Q: The target is a zinc-binding domain-containing protein from Sphingomonadales, with this sequence: MKQPPFGWIPGRENYMPLRTLFDCALYKVNLRVTCKACDHSRVVDAPGLWWLAERKRWDQDIRTFSRRFYCGECWRKRRFVVRNVKVIQSQEEAEGPLLPGPDKREWKARLSRYRA

The starting design is a 70-residue minibinder: NSAEERLARELERAIRDYERSDGDAEEMFRAFARILRRFKRREGLSEEEADRVLAEVLKKAGHFFIPLRN

How does it sit?

A: Every structure and binding outcome here is a prediction from modeled complexes, not a measurement. The binder's second helix lies against target Y70, W75 and V81, and its third against W75 and R76, where binder D51 forms a salt bridge. A short strand places binder F64 by target H40, F69 and Y70, while binder D22 pairs with target K56.

Q: What does F29Y do in the first trial?

A: It is predicted to weaken binding sharply. Binder F29, in the second helix, rests against target Y70, W75 and V81. An added hydroxyl may be hard to accommodate in this parent sequence, but the variant has no reliable placement to confirm that.

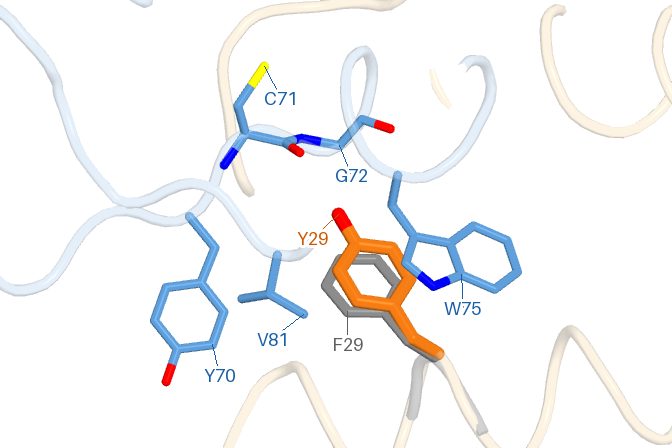
Binder F29Y overlaid on the earlier pose near target Y70, W75 and V81, with the old side chain gray, the new one orange and target residues blue. Each close-up shows one of several predicted models, with close polar atoms joined by dashes; the description keeps to bonds found in a majority of the models.

Q: And F29Y/H63G?

A: Predicted binding is essentially unchanged. Binder Y29 keeps the phenylalanine's neighbors, while loop residue 63 trades a faint contact with target R42 for a backbone hydrogen bond to target H40. Flexible glycine seems to offset the tyrosine's cost. The starting design remains the parent sequence.

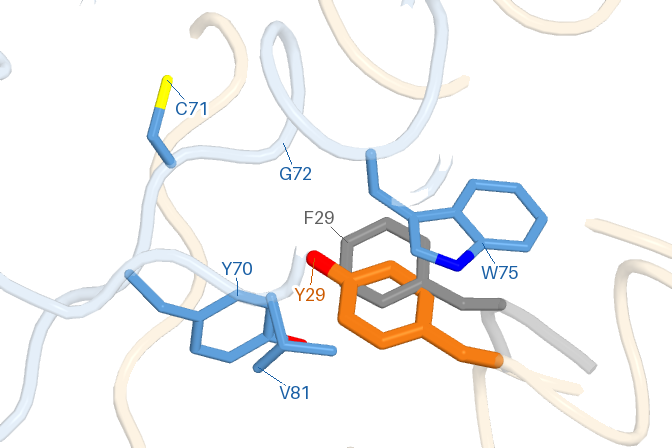
Binder F29Y beside target Y70, W75 and V81.

Q: What about P67M, in the loop after the strand?

A: It leaves predicted binding about level and is not kept. Proline has no steady partner, whereas methionine reaches target F69 and Y70. Binder G62 loses its hydrogen bond to target R42, perhaps canceling the gain.

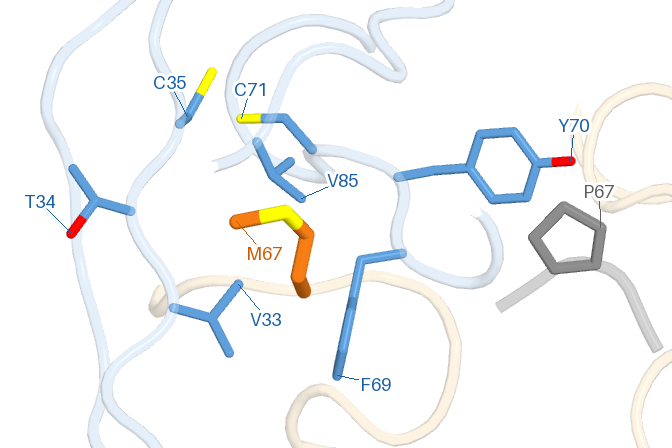
Binder P67M near target F69 and Y70, with the old binder overlaid on the new pose.

Q: And P67N?

A: This mutation is predicted to strengthen binding, and it enters the parent sequence. Binder N67 hydrogen-bonds through its backbone to target R68 and lies against R68 and Y70. The pose shifts, adding hydrogen bonds from binder D24 to target Y70 and binder H63 to target H40. Since methionine also frees the backbone NH that proline lacks, the small polar side chain probably matters too.

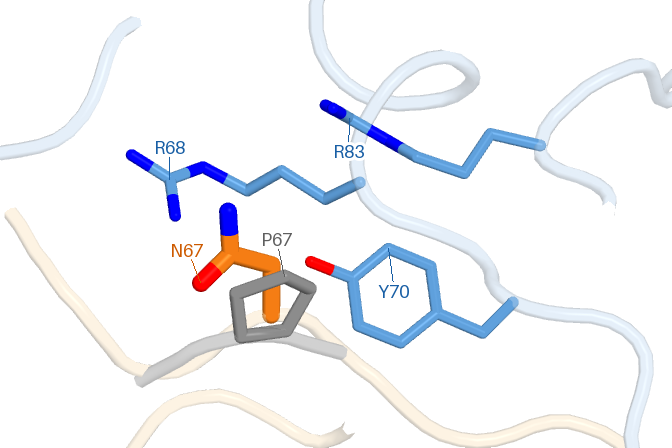
Binder P67N with target R68 and Y70.

Q: How does D51I/N70R fare?

A: The pair is predicted to weaken binding and is dropped. In the third helix, isoleucine cannot keep binder D51's salt bridge to target R76. At the binder's tip, arginine only grazes target W58, to which N70 hydrogen-bonds. Either loss could be responsible, despite a new salt bridge from binder E47 to target R79.

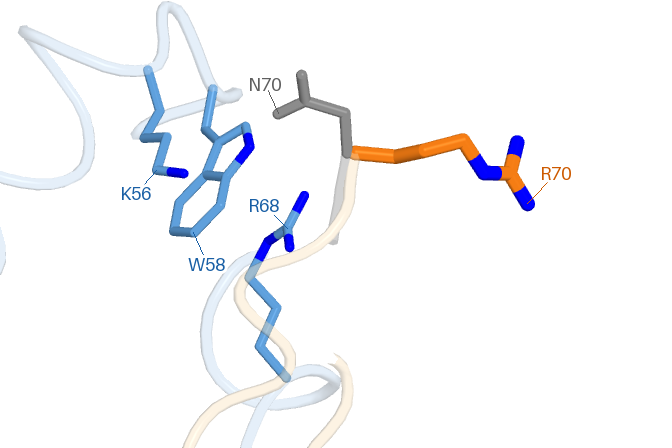
Binder N70R near target K56, W58 and R68.

Q: What comes of A33L/L54W?

A: Binding is predicted to weaken greatly, so the parent sequence stands. Binder A33 and L54 meet target W75 from neighboring helices, and L54 also touches target R76. Larger side chains may crowd this spot, but no dependable pose emerges, and neither mutation can be singled out.

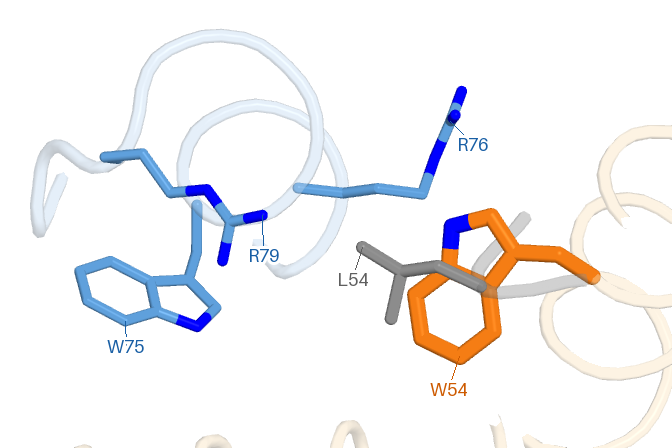
Binder L54W with target W75, R76 and R79.

Q: What does F32T do?

A: It is predicted to weaken binding and is discarded. Binder F32, in the second helix, lies against target W75. Threonine hydrogen-bonds to that tryptophan instead, while binder L36 and L54 lose touch with it. A polar bond appears to be a poor exchange for nonpolar cover of the ring.

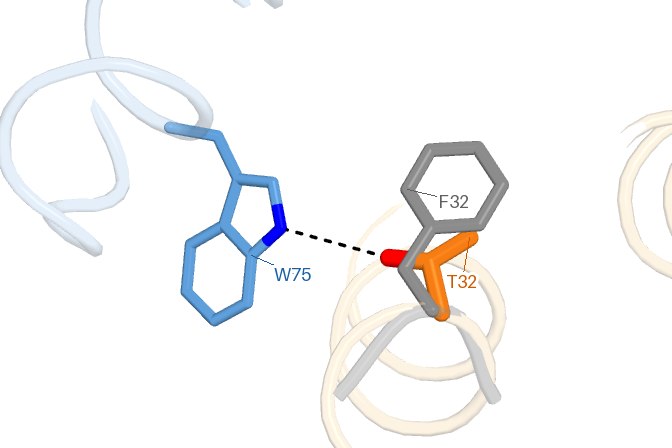
Binder F32T beside target W75.

Q: And F32V/H63T?

A: No real change in binding is predicted, and neither is kept. Binder V32 still touches target W75, and T63 preserves histidine's hydrogen bonds to target H40 and G72 while reaching R42 and E73. Valine is shaped like threonine, which suggests nonpolar character matters more than size at 32, though H63T could be compensating.

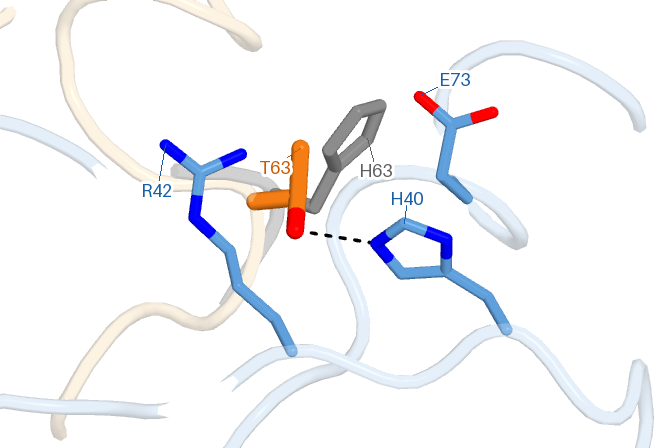
Binder H63T with target H40, R42 and E73.

Q: What about A25V, early in the second helix?

A: Valine is predicted to strengthen binding and joins P67N in the parent sequence. Both side chains touch target Y70, but valine plausibly covers more of the ring. The contacts alone do not explain the gain, as none is added and some disappear, including binder D24's hydrogen bond to that tyrosine.

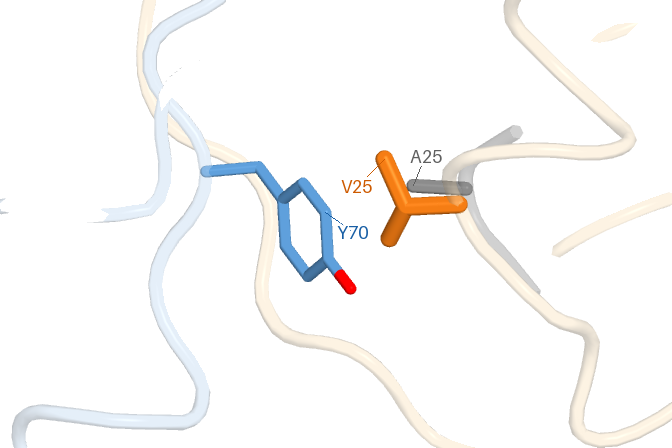
Binder A25V beside target Y70.

Q: Does K60R change anything?

A: Predicted binding holds steady, and the lysine stays. Late in the binder's third helix, either side chain carries a positive charge and merely brushes target P97.

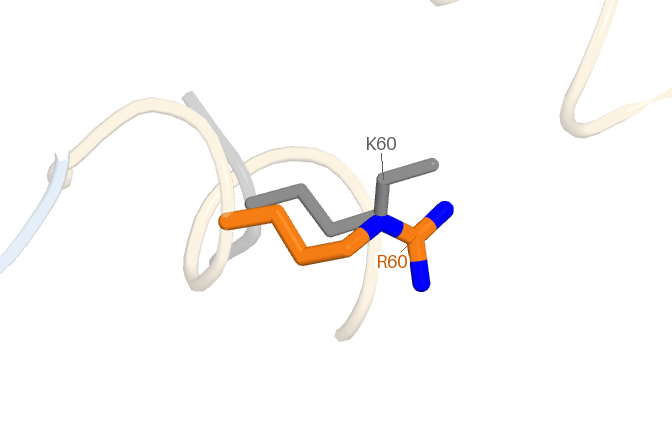
Binder K60R, with no target residue close enough to draw.

Q: What of E26L/F65L?

A: The pair makes little difference to predicted binding and is left behind. Binder L26 keeps glutamate's contact with target Y70 and V81 but cannot hydrogen-bond to the tyrosine. In the strand, binder L65 loses touch with target G72 yet retains its backbone pairing with target Y70, which may matter more than the ring.

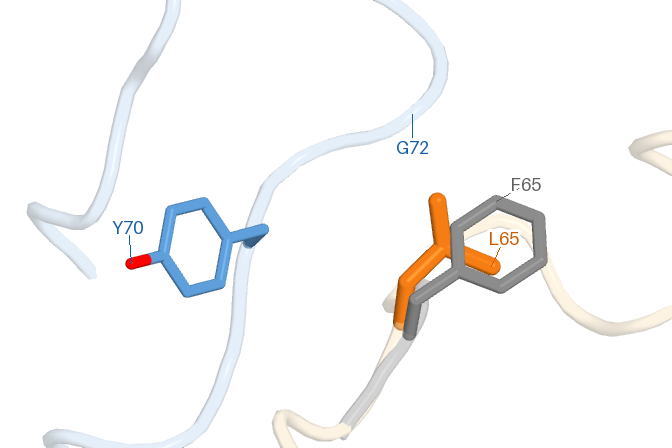
Binder F65L with target Y70 and G72.

Q: And F64V/I66L, both in the strand?

A: A large weakening of binding is predicted, and the pair is dropped. Binder F64 fills a pocket including target V33, C35, H40, R42, C71 and V85, while binder I66 meets target L52, W58, F65 and F69. Valine would probably leave the pocket underfilled, but the variant cannot be placed reliably and I66L may share the blame.

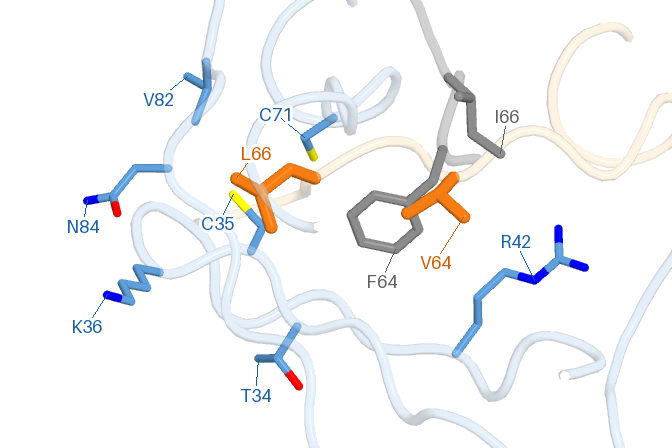
Binder F64V/I66L overlaid on the earlier pose near target T34, C35, R42 and C71.

Q: What does R20E do?

A: Predicted binding is indifferent to this charge reversal, which is not kept. The position, in the binder's first helix, has no lasting target contact with either side chain.

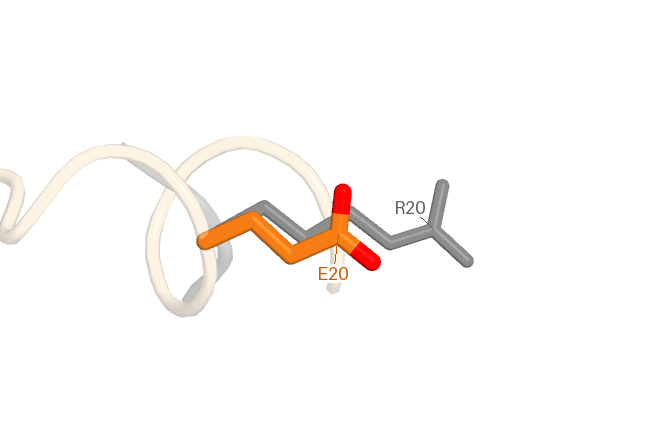
Binder R20E, with no target residue near enough to show.

Q: What about V25L?

A: Leucine is predicted to weaken binding, so valine stays. Binder L25 still touches target Y70, but neighboring E26 no longer lies against target Y70 and V81. The longer side chain may nudge the helix away, suggesting a space that suits valine better than alanine or leucine.

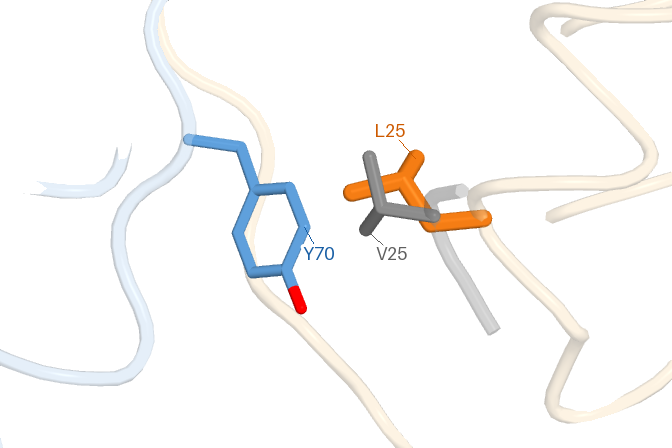
Binder V25L beside target Y70.

Q: And V25L/A55V?

A: This pair is also predicted to weaken binding and is set aside. Binder V55, in the third helix, touches target R76 as alanine does. Binder E26 loses the same contacts as with V25L alone, and binder A33 leaves target W75. The leucine could account for the result, with no sign of rescue by A55V.

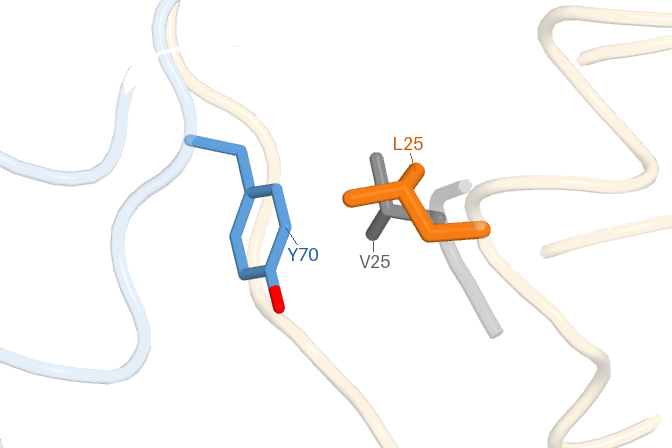
Binder V25L, from the paired mutation, with target Y70.

Q: How does L36E fare?

A: Binding is predicted to stay much the same, and the mutation is not adopted. This second-helix position exchanges nonpolar contact with target W75 for a salt bridge to target R79, apparently an even trade.

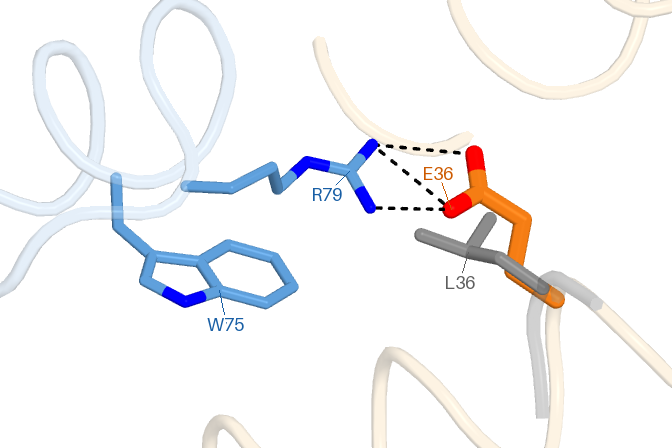
Binder L36E with target W75 and R79.

Q: What does F29Y/H63G do on the current parent sequence?

A: Here it is predicted to strengthen binding, and both mutations are kept. Binder Y29 hydrogen-bonds to the backbone of target C71 and lies against W75 and V81, giving up phenylalanine's contacts with target Y70 and G72. Binder G63 loses histidine's contacts with target H40 and E73 but keeps the backbone bond to G72. The same pair is neutral on the starting design, so P67N and A25V may position the binder to give the hydroxyl a partner. Neither new mutation can take the credit alone.

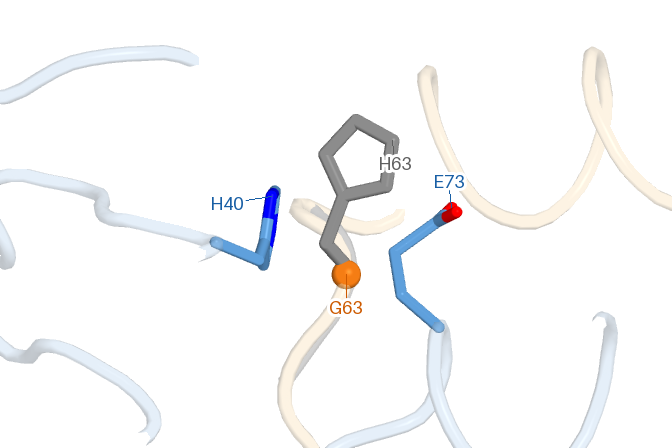
Binder H63G near target H40 and E73.

Q: Which design is best overall?

A: The one carrying A25V/F29Y/H63G/P67N, which has a confidently modeled interface and is predicted to bind far more strongly than the start: NSAEERLARELERAIRDYERSDGDVEEMYRAFARILRRFKRREGLSEEEADRVLAEVLKKAGGFFINLRN

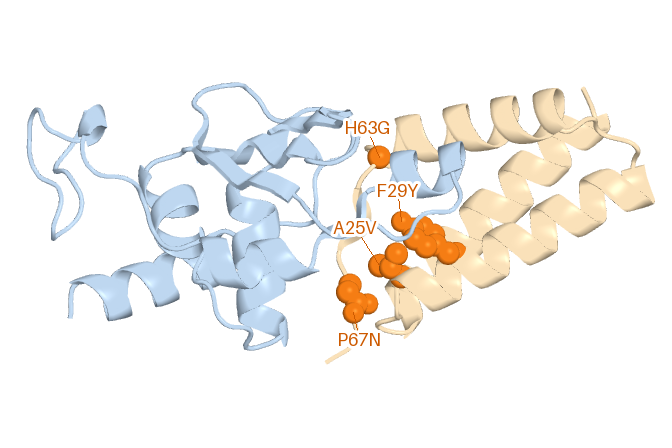
The final complex, with the target pale blue, the binder pale orange and side chains that differ from the start as orange spheres.

Q: What does this target want from a binder?

A: The predictions favor a short strand paired with the backbone of target Y70, with binder F64 filling the pocket by target H40 and C71, and binder I66 against target L52 and F69. Just beyond it, they favor asparagine at binder 67, bonded through its backbone to target R68.

On the helices, they favor valine at binder 25 against target Y70, nonpolar side chains around target W75, and probably an acid at binder 51 for target R76. Tyrosine at binder 29 is favored alongside G63, V25 and N67, but not alone on the starting design.

They argue against leucine at binder 25, threonine at 32, enlarging 33 and 54 together, and the pairs D51I/N70R and F64V/I66L. The swaps at binder 20, 36 and 60 leave predicted binding about the same.